# Predicted effects of swaps in a nanobody against Psychroflexus phosphoribosylpyrophosphate synthetase

The target is phosphoribosylpyrophosphate synthetase from Psychroflexus, possibly a single domain of it. The site poses a mixed chemical problem. Strand residues Ile44, Ile45, Phe48, Phe49 and Ile62 offer non-polar surface, but Asp46, Asp47 and Arg50 set charges among them, and nearby helices add Lys9, Glu12, Lys16 and Lys88. A binder must cover the greasy patches while satisfying the polar groups.

All structures and effects here are computed, from predicted interfaces, and none is measured.

The binder is a nanobody, numbered sequentially rather than by an antibody scheme. Each step is compared with the reference, the best design so far; a swap is carried forward only if its design becomes the new reference.

Target sequence: MDTQTLSQKIEELKQKGYLVNYSVKDNRIVNQDEKIELKIDDLIIDDFFRFEGMSNPSDTSILYAINTENGKKGTLVEGYGVNSSISKALAEKIK

Starting binder, the first reference: QVQLVESGGGLVQAGGSLRLSCAASGNISSLYIMGWYRQTPGSQRELVATINRRGRSPAGNTNYVDSVKGRFTISGDNAKNTVYLQMSSLKPEDTAVYYCNLFALDLETGPFKDYWGQGTQVTVSS

The two are predicted to dock like this:
Amino acid sequence: MDTQTLSQKIEELKQKGYLVNYSVKDNRIVNQDEKIELKIDDLIIDDFFRFEGMSNPSDTSILYAINTENGKKGTLVEGYGVNSSISKALAEKIK
Amino acid sequence: QVQLVESGGGLVQAGGSLRLSCAASGNISSLYIMGWYRQTPGSQRELVATINRRGRSPAGNTNYVDSVKGRFTISGDNAKNTVYLQMSSLKPEDTAVYYCNLFALDLETGPFKDYWGQGTQVTVSS
Repeated sequence: MDTQTLSQKIEELKQKGYLVNYSVKDNRIVNQDEKIELKIDDLIIDDFFRFEGMSNPSDTSILYAINTENGKKGTLVEGYGVNSSISKALAEKIK
Repeated sequence: QVQLVESGGGLVQAGGSLRLSCAASGNISSLYIMGWYRQTPGSQRELVATINRRGRSPAGNTNYVDSVKGRFTISGDNAKNTVYLQMSSLKPEDTAVYYCNLFALDLETGPFKDYWGQGTQVTVSS
């Protein structure tokens, strides 16, 4: 668990060059800024961070520091408590 | 099944040192967080220190509660899925049951989960 808030850690990562906002849409990782899909095979996870909800610990958020083969560094947030199939794709990547 | 085995607790005089260790076994992901929490009777379990997986990340992936900074050091051996807590300059207020924690993806059952050890008593006498 990190002592910083999710927003603080995202800002820290932006200062380190993690500028792209990645998200999950329809079982795909999307660069929100360009509306372009990131292929899982191109994804590199540099680090990850856990943040718990204050009212409900099952509301855990995971922040990923993502790199790619083309060097477009960014962040991706995945929440538990939201049914997301990207958890399976990320799980395969981090096996 | 994921299991955690803790060791290294005991009785020590104030100013002394102890080293706790915790080994994780089972089929877990390459990305995980391990750490130590502690608890005194009548209180909630509180964070002591955590260390993130060391993959490609630099050594700055540790976190400590303020009361132990400069006195405790968390380190890991990722080849053995083992974490250590080196406790130095121990004070009576460090007396507690210390619990190993693992936050990891259980490759057999699915999502990220917290796993806990059974706890090891640390007692610091004045």

## Step 1: Asp114Trp

Asp114 lies in CDR3 of the binder, where it forms a salt bridge with target Arg50. Asp114Trp replaces this acid with a large, neutral aromatic.

The swap probably makes a much worse binder, and the reference stays. The new contacts are not modelled reliably, but tryptophan has no negative charge to pair with Arg50, which may explain the loss.

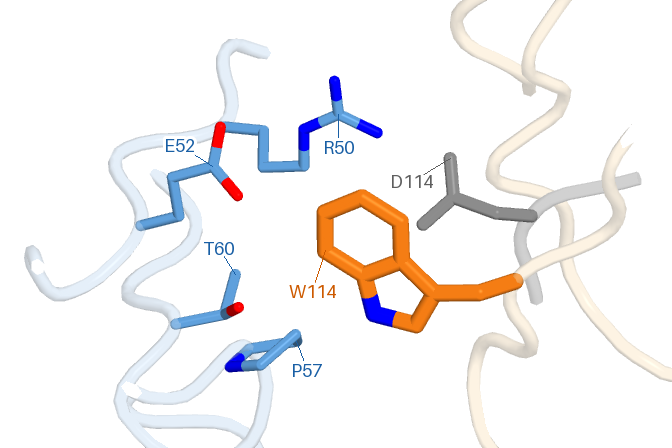
Close-up of Asp114Trp with target residues Arg50, Glu52, Pro57 and Thr60; the old side chain is gray, the new one orange and the target blue. In every panel, a dashed line is a polar contact in that particular model; the text follows the consensus of the predictions, so the two can differ.

## Step 2: Leu107Asp + Asp114Glu

Both swaps are in CDR3. Leu107 rests against target Lys95, and Asp114 pairs with target Arg50. One swap introduces an acid; the other lengthens one.

Predicted affinity goes down, and the reference is unchanged. Neither new side chain is placed with confidence. Charge alone does not account for the result, since both acids face basic target residues, and the pair cannot be separated.

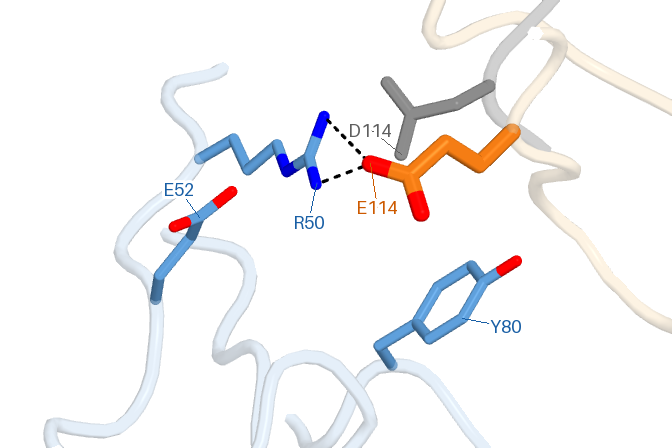
Close-up of Asp114Glu with target residues Arg50, Glu52 and Tyr80.

## Step 3: Asn52Ile

Asn52, in CDR2, uses its side chain to hydrogen-bond to the backbone of target Phe48. Isoleucine is of similar size but non-polar.

The model suggests that Asn52Ile leaves affinity for the target lower than before, so the reference holds. The new pose is uncertain; a likely reason is that isoleucine's side chain cannot form the hydrogen bond.

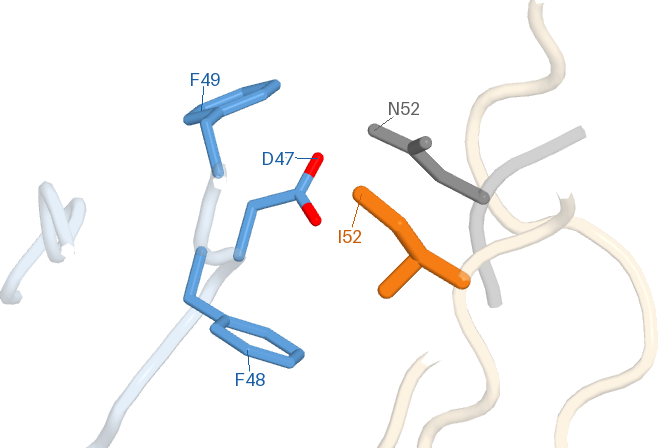
Close-up of Asn52Ile with target residues Asp47, Phe48 and Phe49.

## Step 4: Asn52Tyr + Phe112Gln

Here Asn52, with its hydrogen bond to the Phe48 backbone, becomes an aromatic. In CDR3, Phe112 becomes a polar amide; it packs against target Phe48, Ile62, Tyr80 and Ile94, and its backbone hydrogen-bonds to Tyr80.

Relative to the reference, the pair is predicted to weaken the association with the target, and it is not kept. The contacts of both new residues are unresolved. Losing the aromatic surface at 112 may contribute, but the two effects cannot be told apart.

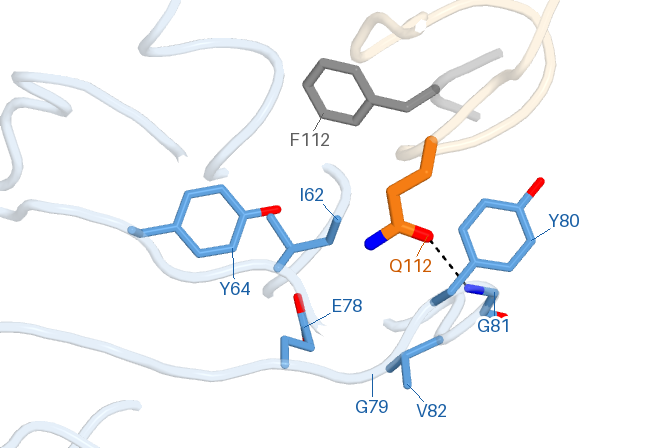
Close-up of Phe112Gln with target residues Ile62, Tyr64, Glu78, Gly79, Tyr80, Gly81 and Val82.

## Step 5: Ser29Pro + Pro111Arg

Ser29 in CDR1 only grazes target Ile94, and Pro111 in CDR3 only grazes target Tyr80. The first swap brings in a proline and the second removes one, adding a positive charge.

With both swaps, the binder is expected to bind more tightly, and this design becomes the reference. Neither new residue holds a steady contact. Instead, binder Asn52 now packs on Phe49, Ser57 on Tyr18 and Pro58 on Lys16. The contacts do not show how the swaps bring this about, or which one matters.

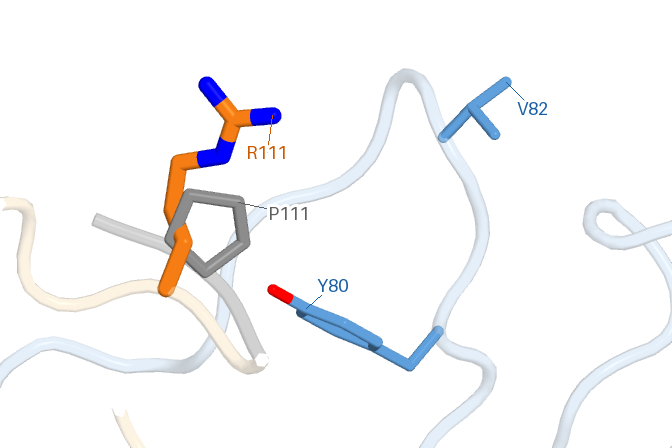
Close-up of Pro111Arg with target residues Tyr80 and Val82.

## Step 6: Ile33Phe + Gly55Leu

In the new reference, Ile33 of CDR1 packs against target Phe48 and Phe49, while Gly55 of CDR2 lies at the edge of Asp46 and Asp47. Both swaps add non-polar bulk.

The result is probably a much worse binder, and the reference remains. No reliable contacts are available for either residue. Crowding at 33, or a greasy leucine near two acids, could be responsible; the pair does not say which.

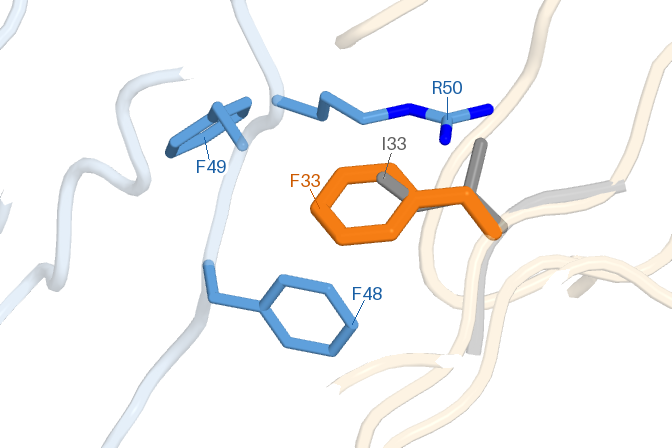
Close-up of Ile33Phe, laid onto the earlier design's pose, with target residues Phe48, Phe49 and Arg50.

## Step 7: Arg56Gln + Pro58Trp

Both residues are in CDR2. Arg56 forms a salt bridge with target Asp46 and hydrogen bonds to the backbones of Ile45 and Asp46. Pro58 packs against target Lys16 and Tyr18.

Predicted affinity falls, and the reference stays. Neither new residue keeps a steady contact, and neighbouring Ser57 loses its contacts with Tyr18 and Asp47. Binder Tyr37 and Arg54 gain hydrogen bonds, evidently without compensating. Glutamine's lack of charge may matter, though Pro58Trp may matter as well.

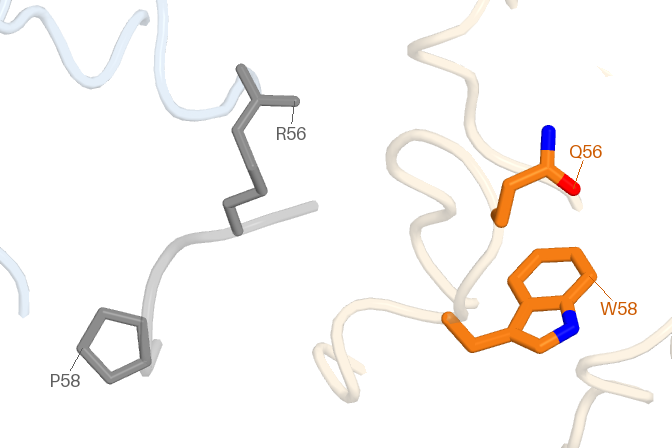
Close-up of Arg56Gln + Pro58Trp, with the old binder laid onto the new pose; no target residue is close enough to be drawn.

## Step 8: Arg111Tyr

Arg111, carried in the reference, has no steady contact with the target. The swap trades its charge for an aromatic ring.

The model suggests that Arg111Tyr leaves affinity about where it was, and the reference is retained. Tyr111 does pack on target Gly81, but glycine offers little surface, so the added contact may be worth little.

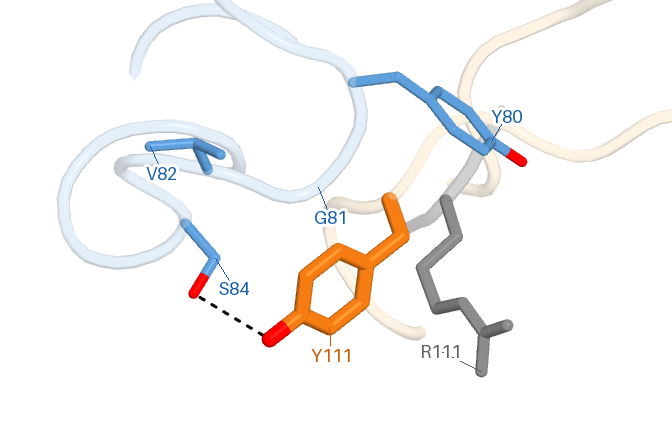
Close-up of Arg111Tyr with target residues Tyr80, Gly81, Val82 and Ser84.

## Step 9: Asn52Lys + Arg111Gly

Asn52 hydrogen-bonds to the Phe48 backbone and packs on target Phe49; Arg111 again makes no steady contact. The swaps put a long, basic chain at 52 and remove the side chain at 111.

Relative to the reference, the pair is predicted to weaken the association greatly, and it is dropped. Lys52 keeps the hydrogen bond and adds a salt bridge with target Asp47, yet the pose shifts and Arg56 loses contacts with Asp46. The longer lysine may fit poorly, but Arg111Gly could also contribute.

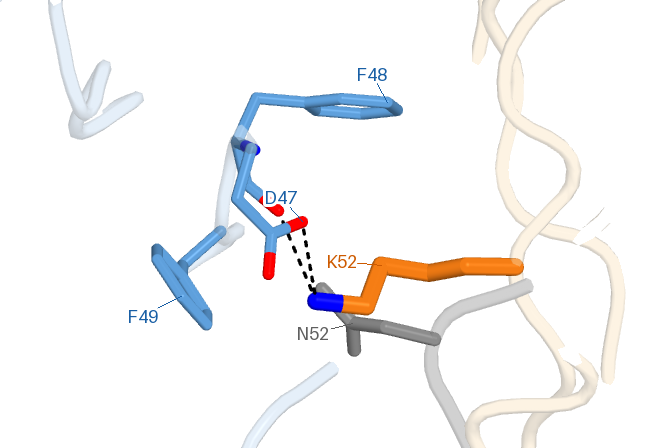
Close-up of Asn52Lys with target residues Asp47, Phe48 and Phe49.

## Step 10: Asn52Tyr + Pro58Glu

Asn52 has the same contacts as in the previous step, and Pro58 packs on target Lys16 and Tyr18. The swaps introduce an aromatic and an acid.

With this pair, the binder is expected to bind much less tightly, and the reference stands. Tyr52 packs on Phe48 and Phe49 but loses the hydrogen bond. Glu58 finds no steady partner, even with Lys16 nearby, and Ser57 and Ala59 lose packing. The shares of the two swaps remain unknown.

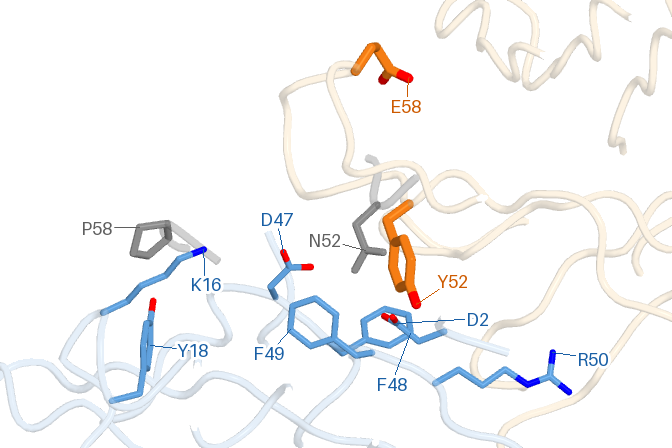
Close-up of Asn52Tyr + Pro58Glu with target residues Asp2, Lys16, Tyr18, Asp47, Phe48, Phe49 and Arg50.

## Step 11: Gly110Lys

Gly110, in CDR3, just brushes target Ala91. Lysine adds a long, positive side chain.

This is probably a neutral change, and the reference is kept. Lys110 forms a salt bridge with target Glu92, while binder Val65 loses its packing on Met1. The new charge pair may be too exposed to water to add much.

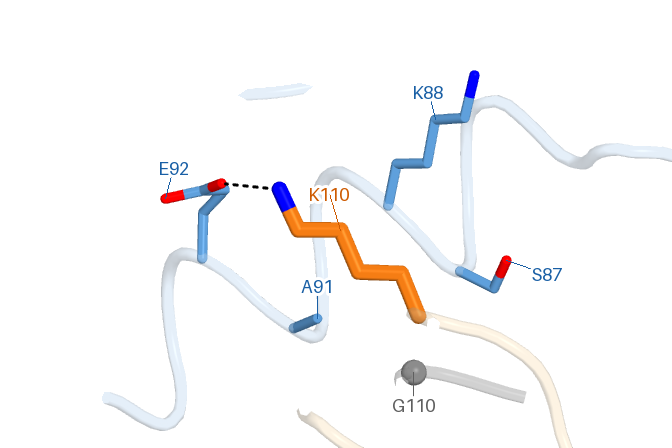
Close-up of Gly110Lys with target residues Ser87, Lys88, Ala91 and Glu92.

## Step 12: Pro58Phe

Pro58 sits against target Lys16 and Tyr18. Phenylalanine is also non-polar, but larger and aromatic.

Predicted affinity drops, so the swap is not carried forward. The binder adopts a different pose in which Phe58 has no steady contact. The bulkier ring may not fit where proline does.

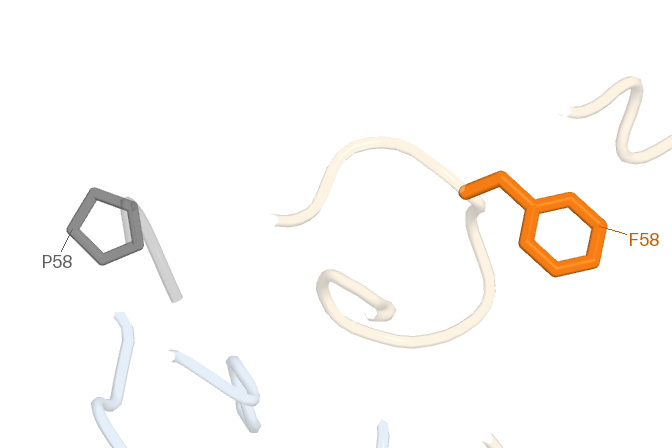
Close-up of Pro58Phe, with the old binder laid onto the new pose; no target residue is close enough to be drawn.

## Step 13: Asn52Phe

Asn52 still hydrogen-bonds to the Phe48 backbone and packs on target Phe49. The swap exchanges its polar group for a non-polar ring.

The model suggests that Asn52Phe leaves affinity much lower than before, and the reference stays. Phe52 packs on Asp46, Asp47 and Phe48, but the pose shifts and Arg56 loses contacts with Asp46. A ring that cannot hydrogen-bond, set against two acids, is a plausible cause.

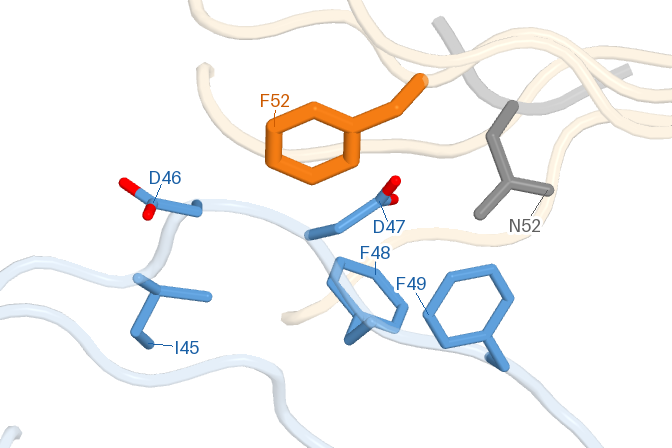
Close-up of Asn52Phe with target residues Ile45, Asp46, Asp47, Phe48 and Phe49.

## Step 14: Ala59Trp

Ala59, in CDR2, packs its small side chain on target Leu13. Tryptophan is the largest replacement possible.

Relative to the reference, Ala59Trp is predicted to weaken the association greatly, and it is set aside. Trp59 makes no steady contact, the pose shifts, and contacts of Arg56 with Asp46 and Ser57 with Tyr18 disappear. Excess bulk is the likely reason.

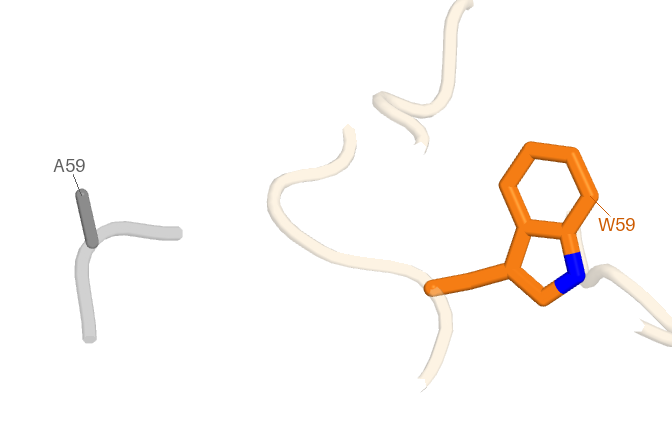
Close-up of Ala59Trp, with the old binder laid onto the new pose; no target residue is close enough to be drawn.

## Step 15: Ala59Met + Phe103Gln

Ala59 packs on target Leu13. Phe103, in CDR3, covers target Phe48, Arg50 and Ile62. One swap enlarges a non-polar residue; the other makes an aromatic polar.

With both, the binder is expected to bind less tightly, and the reference is unchanged. Met59 moves onto Asp47 and Phe48, Gln103 hydrogen-bonds to Arg50, and the pose shifts, costing Ser30 its hydrogen bonds to the target backbone. Lost aromatic cover at 103 may contribute, but the swaps are not separable.

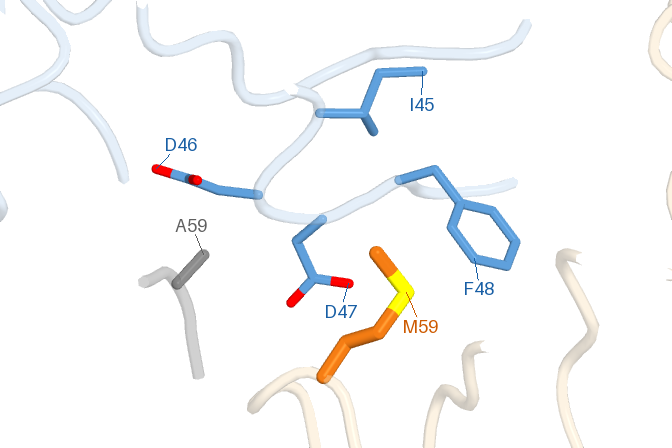
Close-up of Ala59Met, with the old binder laid onto the new pose, and target residues Ile45, Asp46, Asp47 and Phe48.

## Step 16: Leu105Pro

Leu105, in CDR3, packs on target Ala91 and Ile94. Proline is also non-polar, but more compact and more rigid.

This is probably a better binder, and it becomes the reference. Pro105 packs on the same two residues, while Ser30 loses a hydrogen bond to the Lys95 backbone. The contacts therefore do not explain the gain.

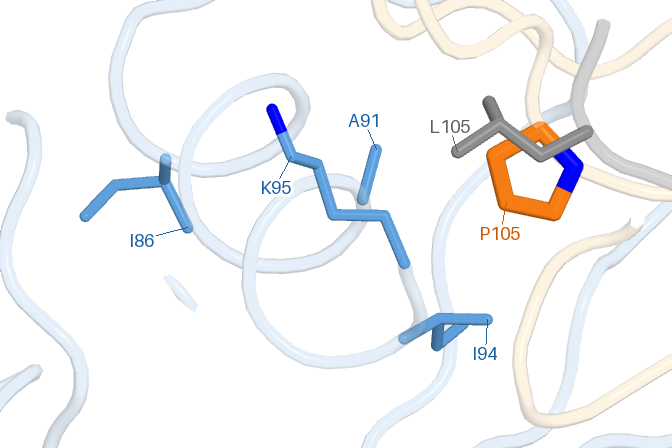
Close-up of Leu105Pro with target residues Ile86, Ala91, Ile94 and Lys95.

## Step 17: Phe103Asp

In the current reference, Phe103 packs on target Phe48, Arg50, Ile62 and Tyr80. Aspartate is small and negatively charged.

Predicted affinity falls sharply, and the reference remains. Asp103 gains a salt bridge with Arg50 but no longer covers Phe48, Ile62 or Tyr80. The charge pair probably cannot repay that lost non-polar contact.

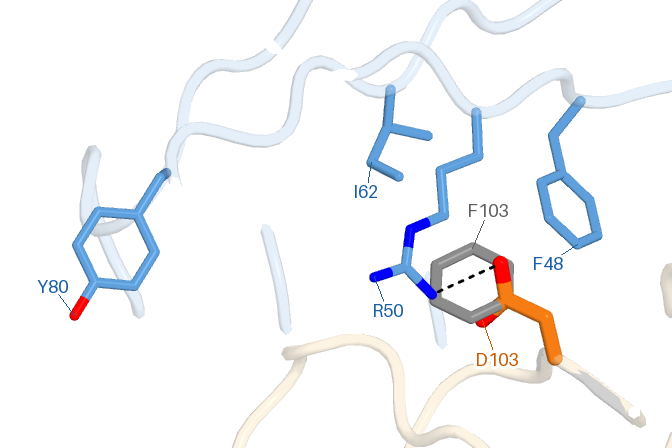
Close-up of Phe103Asp with target residues Phe48, Arg50, Ile62 and Tyr80.

## The best design and what the site wants

The overall best design carries Ser29Pro, Pro111Arg and Leu105Pro. It is predicted to bind far better than the start, with moderate confidence in its modelled interface.

Final binder sequence: QVQLVESGGGLVQAGGSLRLSCAASGNIPSLYIMGWYRQTPGSQRELVATINRRGRSPAGNTNYVDSVKGRFTISGDNAKNTVYLQMSSLKPEDTAVYYCNLFAPDLETGRFKDYWGQGTQVTVSS

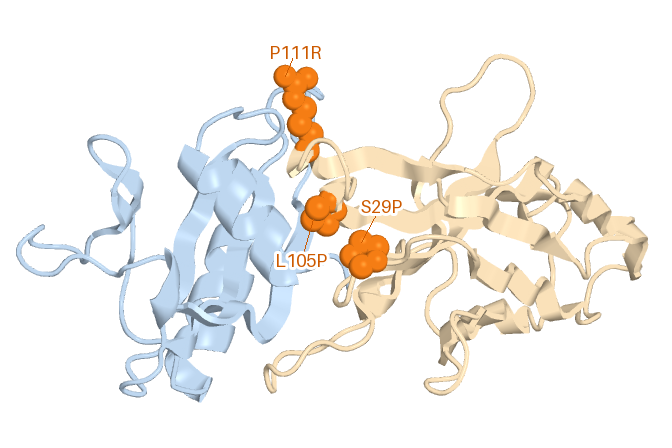
The whole final complex, with the target in pale blue, the binder in pale orange, and the side chains that differ from the start as orange spheres.

The predictions favor a binder that covers the target's non-polar patch with CDR3 and meets its polar strand with CDR2. Position 103 needs an aromatic: aspartate fails there even with a salt bridge to Arg50. Phe112 covers much of the same patch, though its only replacement came alongside another swap. Position 114 favors an acid facing Arg50; tryptophan fares badly, while glutamate remains unresolved because it was paired.

Position 52 favors a compact, polar asparagine. Isoleucine and phenylalanine are each predicted to be worse on their own, and tyrosine and lysine appear only in losing pairs. Nearby, Pro58 and Ala59 seem to need little bulk: phenylalanine at 58 and tryptophan at 59 both lose. Arg56, with its salt bridge to Asp46, looks worth keeping, though it was never tested alone.

Against Ala91 and Ile94, proline at 105 is favored over leucine. Positions 110 and 111 appear tolerant, since a new contact at either changes little. What to avoid, then, is large side chains in the close-fitting part of CDR2, polar or charged replacements for Phe103, and the assumption that one added salt bridge will pay for lost packing or a shifted pose.